Student: The target is a DUF4142 domain-containing protein from a Bacteroidota bacterium: MIRAAKNSLVILFFAGSFFQSCKQNDVYAANVKALDSLSGAVNSLIKEDAKTDTVILAKAISRFNQYKQFVQQNVKDTLTKTEADFLQQFYASGNSLQNFELNRKSVKARINLINSQIDKLKQDAKNNSISEEKLIEFTNTEKKEATNLIDAGHKQQQLFYTDLQEFKTALKAVEELIKARNNGQLPTVIKDTLSL

The starting antibody Fv, numbered sequentially along each chain, is: VH: EVQLVESGGGLVQPGGSLRLSCAASGFSLSIYRIHWVRQAPGKGLEWVAYIGRFLGNIYYADSVKGRFTISADTSKNTAYLQMNSLRAEDTAVYYCARGLGLGGEARFAMGYWGQGTLVTVSS VL: DIQMTQSPSSLSASVGDRVTITCRASQSIGTILAWYQQKPGKAPKLLIYSDSKLQSGVPSRFSGSRSGTDFTLTISSLQPEDFATYYCQQYNGNNTFTFGQGTKVEIK

A model of the two together, with the target as the first chain:
Amino acid sequence: MIRAAKNSLVILFFAGSFFQSCKQNDVYAANVKALDSLSGAVNSLIKEDAKTDTVILAKAISRFNQYKQFVQQNVKDTLTKTEADFLQQFYASGNSLQNFELNRKSVKARINLINSQIDKLKQDAKNNSISEEKLIEFTNTEKKEATNLIDAGHKQQQLFYTDLQEFKTALKAVEELIKARNNGQLPTVIKDTLSL
Amino acid sequence: EVQLVESGGGLVQPGGSLRLSCAASGFSLSIYRIHWVRQAPGKGLEWVAYIGRFLGNIYYADSVKGRFTISADTSKNTAYLQMNSLRAEDTAVYYCARGLGLGGEARFAMGYWGQGTLVTVSS
Amino acid sequence: DIQMTQSPSSLSASVGDRVTITCRASQSIGTILAWYQQKPGKAPKLLIYSDSKLQSGVPSRFSGSRSGTDFTLTISSLQPEDFATYYCQQYNGNNTFTFGQGTKVEIK
């Protein structure tokens, strides 16, 4: 009887059915595992964003807008070269901090969207609601999107520390420029001792 | 018009010194990164050093660290590269270059270049 | 330290050809990349910054892209004035800059 290749026949019959089931499960399991890894990598940006001192950032942006408005409205005289250089740095670094805040919020929204899409795709895979071909296609799409987001997030963090340092240097000089033209006073009455 | 003009290149013996100048016009030198980049004959580009905005942080390539000094004189709108303990492998055309922009990722590209000045280190 | 591997080191092409030059970073995450063109006896000229942003005055046939660790410069239809050497340059938050070794584009 062909059961004389008995372990092979039992293995071939169960291995035939088991082999097809393992092969399909292997593709689905591999893609679910890849999606889990992507979610973990995308979520690492949440930890990096949590390191951002949002209090300092908000105060810097508020100070930038207040002093920018004051200078634009009230400083009409000829600036020294040093004053003009620091004012230009003040505008450039302040605008960069505003852009950082907008981009930081955008990255955070994209993290939530990508995680939602990953969760949906994993559910479809586990429920057998998606073909093997479509699962591979959509997993690759999410991988591309997640990789781009992770890179953008890391670039934003690298830029933030440069922007903040440049802003702090310029802010001190712009405050002296304002005081020299405003009876020793800054535009707001709030005596903010926060060292930016 | 943004312009950078290098000068001070020439022939020098090994162990000697030379000071390169980068005269800037059309912009305030102090508000941009200023780089030195060199190119040995028949070779590729090698970044040498930069001085940060407002005479800020200074960084050097490992190959020149301790021997070269970058500086600037804002009153003359000019950057300098003081090269000491020169070696044959320092033979190159030396370019100065300015960062492309004041913010964002543009700060990390070299948008404007001088014509270069040749330094030859030979016995 | 970030290593940049540029390929090919040289290529021969005809006017009208699509040309692709690749730089591979040893670490791609957080890398900010620029592309330069250099003609013999001339200073380099910036073409592309921030991976894919076209510098002012540069023809639209030049484009930059990124896929994983690979950064690509593409010339969609090569022109006679495009025969030059091309360099990539990286920055990745370490306060130093690295150029690729260059790709010479020659007339066939």

Tutor: All structures and binding outcomes here are computed, not measured.

Student: How does H:leucine 102 to asparagine, in CDR-H3, alter the interaction?

Tutor: The predicted interaction is enhanced. The leucine lies against target Gln88 and Ala92, while the asparagine has no stable partner. Elsewhere, contacts form with target Thr162 and Gln158, and backbone hydrogen bonds to target Asp151 and Lys155 disappear. The gain may come from this resettling. This candidate becomes the parent sequence.

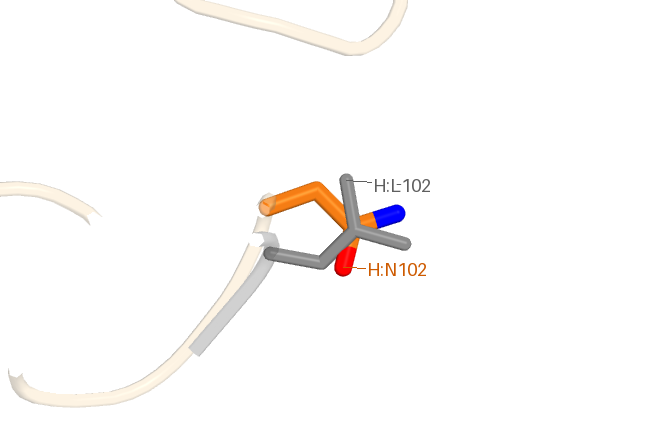
H:leucine 102 to asparagine, with the old side chain gray and the new one orange; target residues, blue in close-ups, are too distant to appear. Each close-up shows one of several predicted models, with close polar atoms joined by dashes; the discussion ignores those that don't recur across predictions.

Student: Is H:glycine 104 to asparagine, in the same loop, affinity-enhancing, affinity-reducing or neutral?

Tutor: Strongly affinity-reducing, by prediction. The glycine just grazes target Leu159, and the candidate has no reliable binding pose. The loop may need glycine's flexibility or small size.

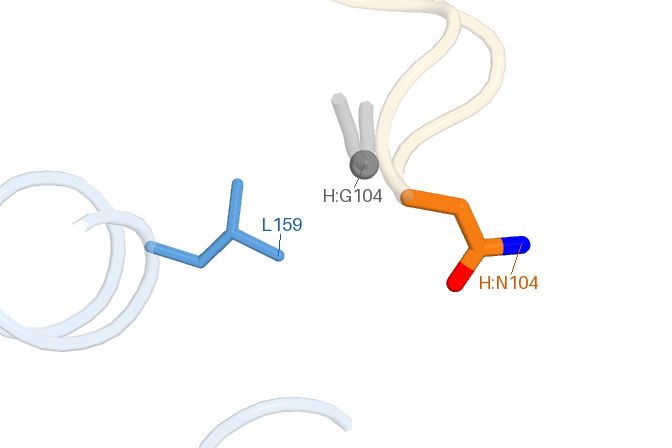
H:glycine 104 to asparagine, beside target Leu159.

Student: Do H:arginine 53 to histidine and H:phenylalanine 54 to arginine, together in CDR-H2, improve binding, or are they a liability?

Tutor: They're a large predicted liability. H:Arg53 touches target Gln89 and forms a salt bridge with Glu166, while H:Phe54 rests against target Asp85, Phe86 and Gln89. With both replaced, no convincing complex emerges. Losing either the charge or the phenyl ring could be responsible.

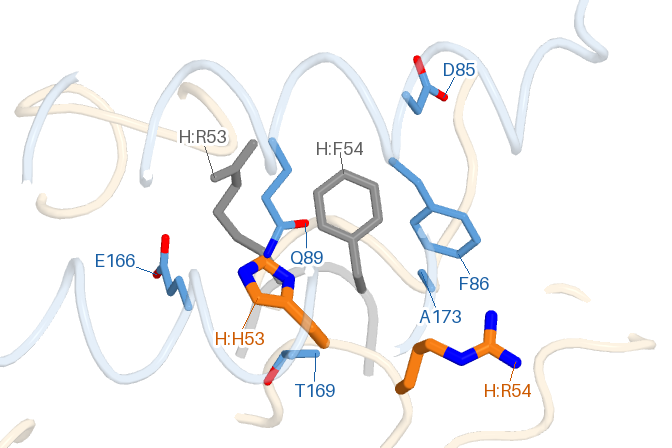
H:arginine 53 to histidine and H:phenylalanine 54 to arginine, near target Asp85, Phe86, Gln89 and Glu166.

Student: Any binding benefit from L:serine 50 to glycine, in CDR-L2?

Tutor: None; predicted binding is far worse. The serine hydrogen-bonds to target Lys155 through both backbone and side chain. Glycine removes the hydroxyl and may loosen the loop, which could explain why the pose becomes uncertain.

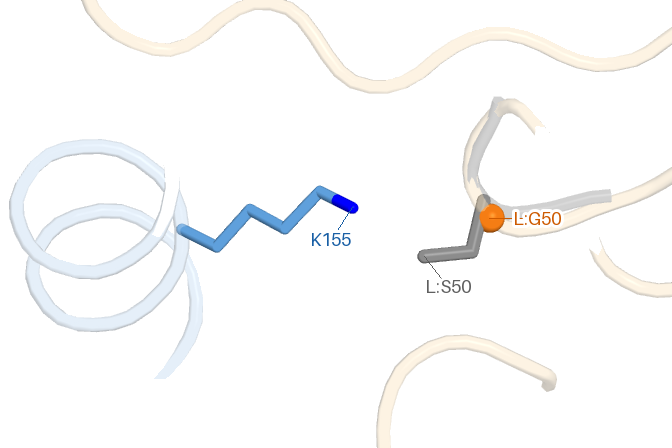
L:serine 50 to glycine, overlaid on the parent's pose beside target Lys155.

Student: Does binding survive H:phenylalanine 54 to aspartate intact?

Tutor: No, it is predicted to weaken sharply, with no dependable pose. Aspartate probably suits this site poorly, removing the ring that meets target Phe86 and putting negative charge near target Asp85.

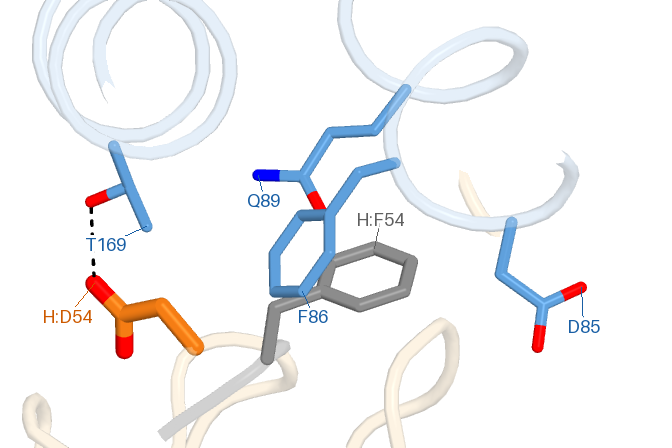
H:phenylalanine 54 to aspartate, near target Asp85, Phe86, Gln89 and Thr169.

Student: Does L:glycine 93 to aspartate, in CDR-L3, cost us anything?

Tutor: Yes, much of the predicted binding. The glycine backbone hydrogen-bonds to target Gln158, and the candidate cannot be placed with confidence. A side chain may crowd that contact or distort the loop.

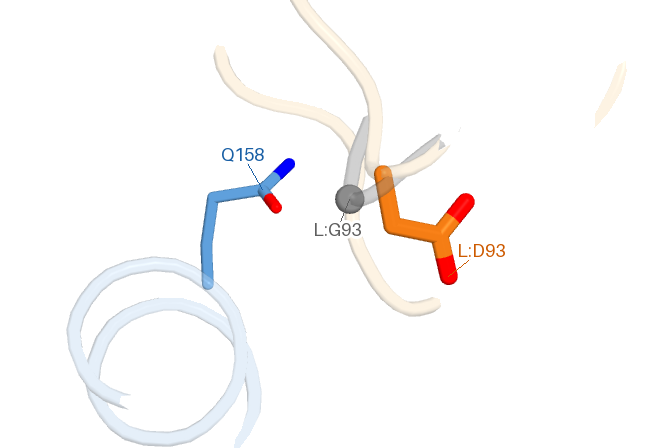
L:glycine 93 to aspartate, beside target Gln158.

Student: What does H:arginine 107 to serine, in CDR-H3, do to the interaction?

Tutor: The modelled interaction is greatly diminished. The arginine lies along target Thr162 and Glu166 and forms salt bridges with Asp163 and Glu166. Short, uncharged serine cannot do likewise, which probably explains the lack of a credible pose.

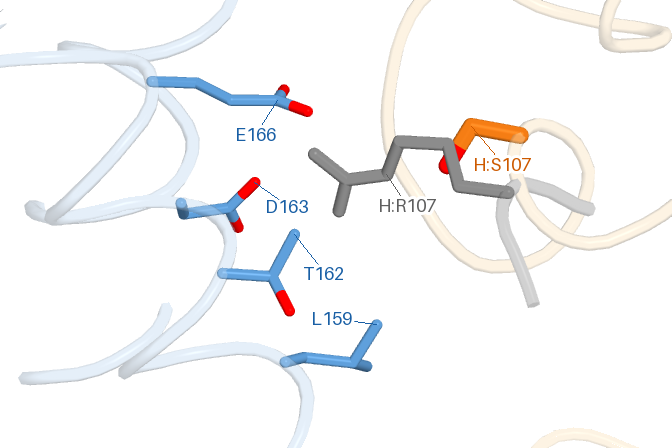
H:arginine 107 to serine, near target Leu159, Thr162, Asp163 and Glu166.

Student: How would you classify L:asparagine 95 to glutamate, in CDR-L3?

Tutor: As strongly affinity-reducing in the prediction. The asparagine only brushes target Gln165, so its contacts don't explain why the pose becomes unreliable. Added negative charge near an acidic stretch of the target is one possibility.

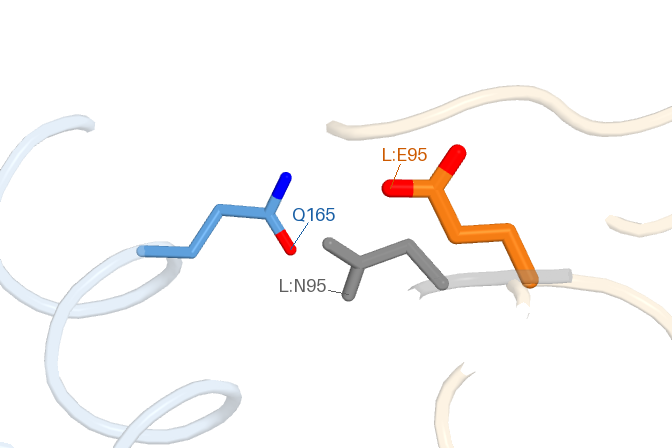
L:asparagine 95 to glutamate, beside target Gln165.

Student: Is H:glycine 52 to phenylalanine, in CDR-H2, an improvement or a liability?

Tutor: A large predicted improvement. The glycine has no lasting target contact, whereas the ring settles against target Glu166 and the pose shifts. H:Arg33 gains a salt bridge to that glutamate as H:Arg53 loses its own. H:Ser28 gains a hydrogen bond to target Asp85 and H:Ile31 reaches target Gln88, though H:Phe54 and H:Phe108 each give up a contact. The ring plausibly fills a gap and reseats the antibody. This is the new parent sequence.

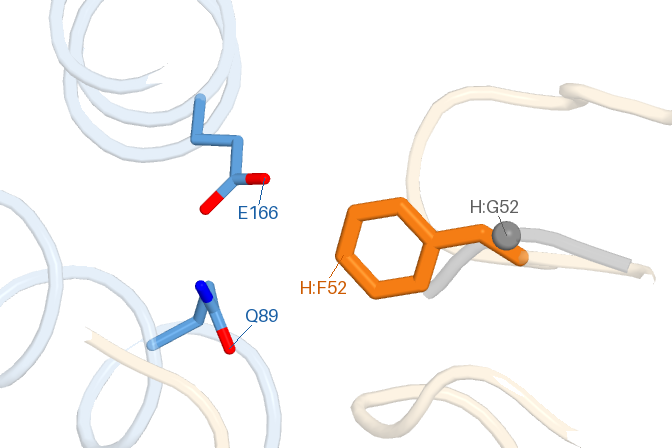
H:glycine 52 to phenylalanine, with the old binder overlaid on the new pose, near target Gln89 and Glu166.

Student: Any benefit from H:arginine 33 to tyrosine, in CDR-H1, with L:serine 50 to tyrosine?

Tutor: No, the pair is a major predicted liability. The arginine's salt bridge to target Glu166 and the serine's hydrogen bond to target Lys155 both vanish. Neither tyrosine finds a steady partner, and the pose moves. Lost charge, added bulk or both could be to blame.

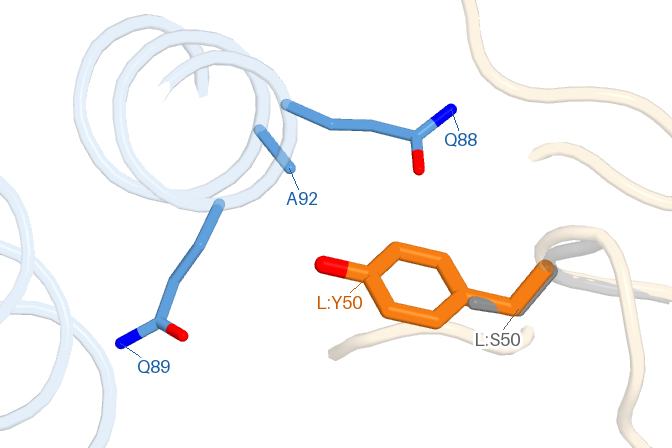
L:serine 50 to tyrosine, with the old binder overlaid on the new pose, near target Gln88, Gln89 and Ala92.

Student: Does binding stay intact with H:phenylalanine 108 to threonine, in CDR-H3, and L:serine 50 to asparagine?

Tutor: Yes, predicted binding is about the same. Threonine hardly reaches target Leu159, which the ring leans against, but asparagine keeps the hydrogen bond to target Lys155. New hydrogen bonds from H:Tyr32 to target Gln88 and H:Gly104 to target Asp163 may compensate. The parent sequence stays.

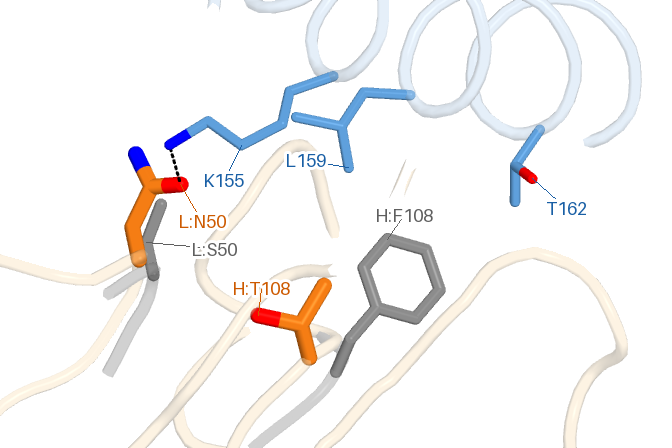
H:phenylalanine 108 to threonine and L:serine 50 to asparagine, near target Lys155, Leu159 and Thr162.

Student: Is there a cost to H:serine 30 to arginine, in CDR-H1, with H:leucine 55 to asparagine, in CDR-H2?

Tutor: No, predicted binding gains. The serine hydrogen-bonds to target Asp85; the arginine forms a salt bridge there, lies against it and target Thr82, and hydrogen-bonds to that threonine. The leucine touches target Gln165, Glu166 and Thr169, the asparagine only Thr169. The charge pairing looks helpful, but the mutations' effects can't be separated. Both enter the parent sequence.

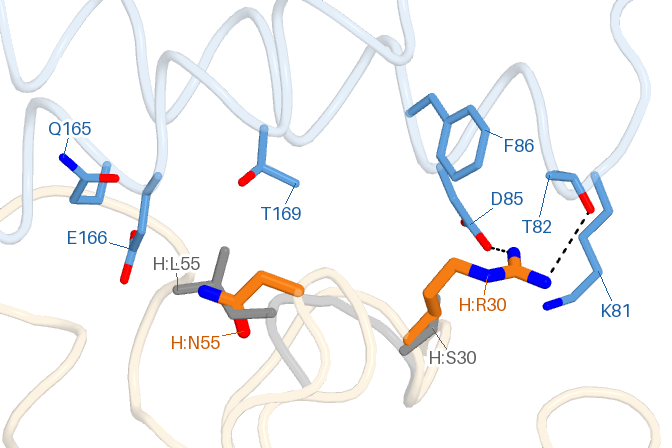
H:serine 30 to arginine and H:leucine 55 to asparagine, near target Thr82, Asp85, Gln165, Glu166 and Thr169.

Student: How does H:serine 28 to tyrosine, in CDR-H1, change the interaction?

Tutor: The predicted interaction is diminished. Tyrosine rests against target Lys81 and Asp85 but gives up serine's hydrogen bond to Asp85. Hydrogen bonds from H:Gly104 to target Ser96 and L:Ser50 to target Lys155 also go, suggesting the bulk nudges the whole antibody.

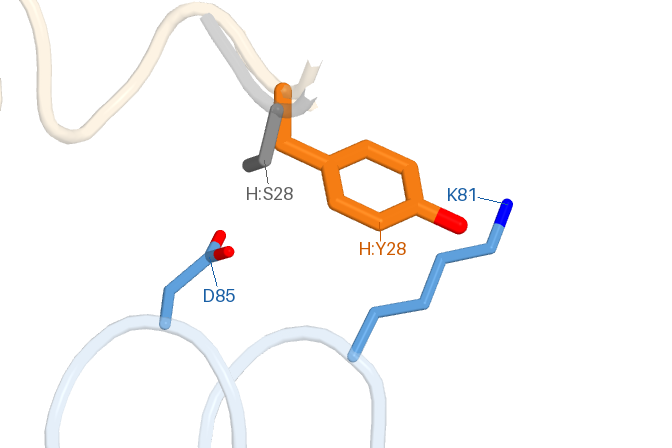
H:serine 28 to tyrosine, beside target Lys81 and Asp85.

Student: Is H:arginine 33 to phenylalanine affinity-enhancing, affinity-reducing or neutral?

Tutor: Affinity-reducing, as modelled. The salt bridge to target Glu166 gives way to a glancing touch, and those same hydrogen bonds to target Ser96 and Lys155 disappear. New contacts from H:Phe54 and H:Glu105 apparently don't compensate. Like the tyrosine candidate, this suggests the position needs its positive charge.

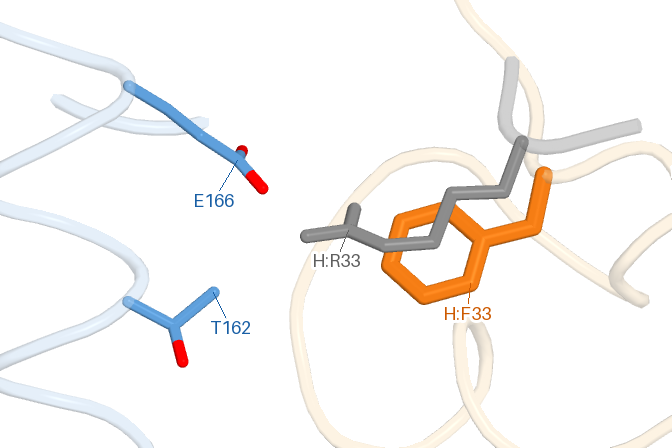
H:arginine 33 to phenylalanine, near target Thr162 and Glu166.

Student: Which design comes out best overall?

Tutor: The one combining H:serine 30 to arginine, H:glycine 52 to phenylalanine, H:leucine 55 to asparagine and H:leucine 102 to asparagine. It has a confident modelled interface and far better predicted binding than the start. Its sequence is: VH: EVQLVESGGGLVQPGGSLRLSCAASGFSLRIYRIHWVRQAPGKGLEWVAYIFRFNGNIYYADSVKGRFTISADTSKNTAYLQMNSLRAEDTAVYYCARGLGNGGEARFAMGYWGQGTLVTVSS VL: DIQMTQSPSSLSASVGDRVTITCRASQSIGTILAWYQQKPGKAPKLLIYSDSKLQSGVPSRFSGSRSGTDFTLTISSLQPEDFATYYCQQYNGNNTFTFGQGTKVEIK

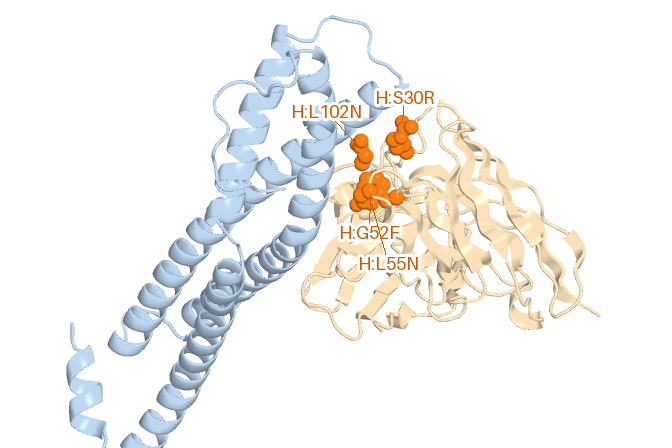
The whole final complex, with the target pale blue, the binder pale orange and the mutated side chains as orange spheres.

Student: What does this target want from a binder?

Tutor: The predictions favor positive charges facing the acidic residues on its helices: H:Arg107 at target Asp163 and Glu166, H:Arg33 at Glu166, and probably H:Arg30 at Asp85. Framework L:Arg66 likewise pairs with target Asp151, and L:Asp51 with target Lys155, though neither is tested by mutation.

They also favor aromatic rings at H:52 and H:54, against target Glu166 and Phe86 respectively, and compact polar side chains for hydrogen bonding: serine at H:28, serine or perhaps asparagine at L:50, and asparagine at H:102, which engages target Gln89 in the final complex. H:Gly104 and L:Gly93, whose backbones bond to target Ser96 and Gln158, are best kept.

They disfavor acidic residues at H:54, L:93 and L:95, removing the arginine at H:33 or H:107, glycine at L:50, and bulky rings at H:28 and possibly L:50.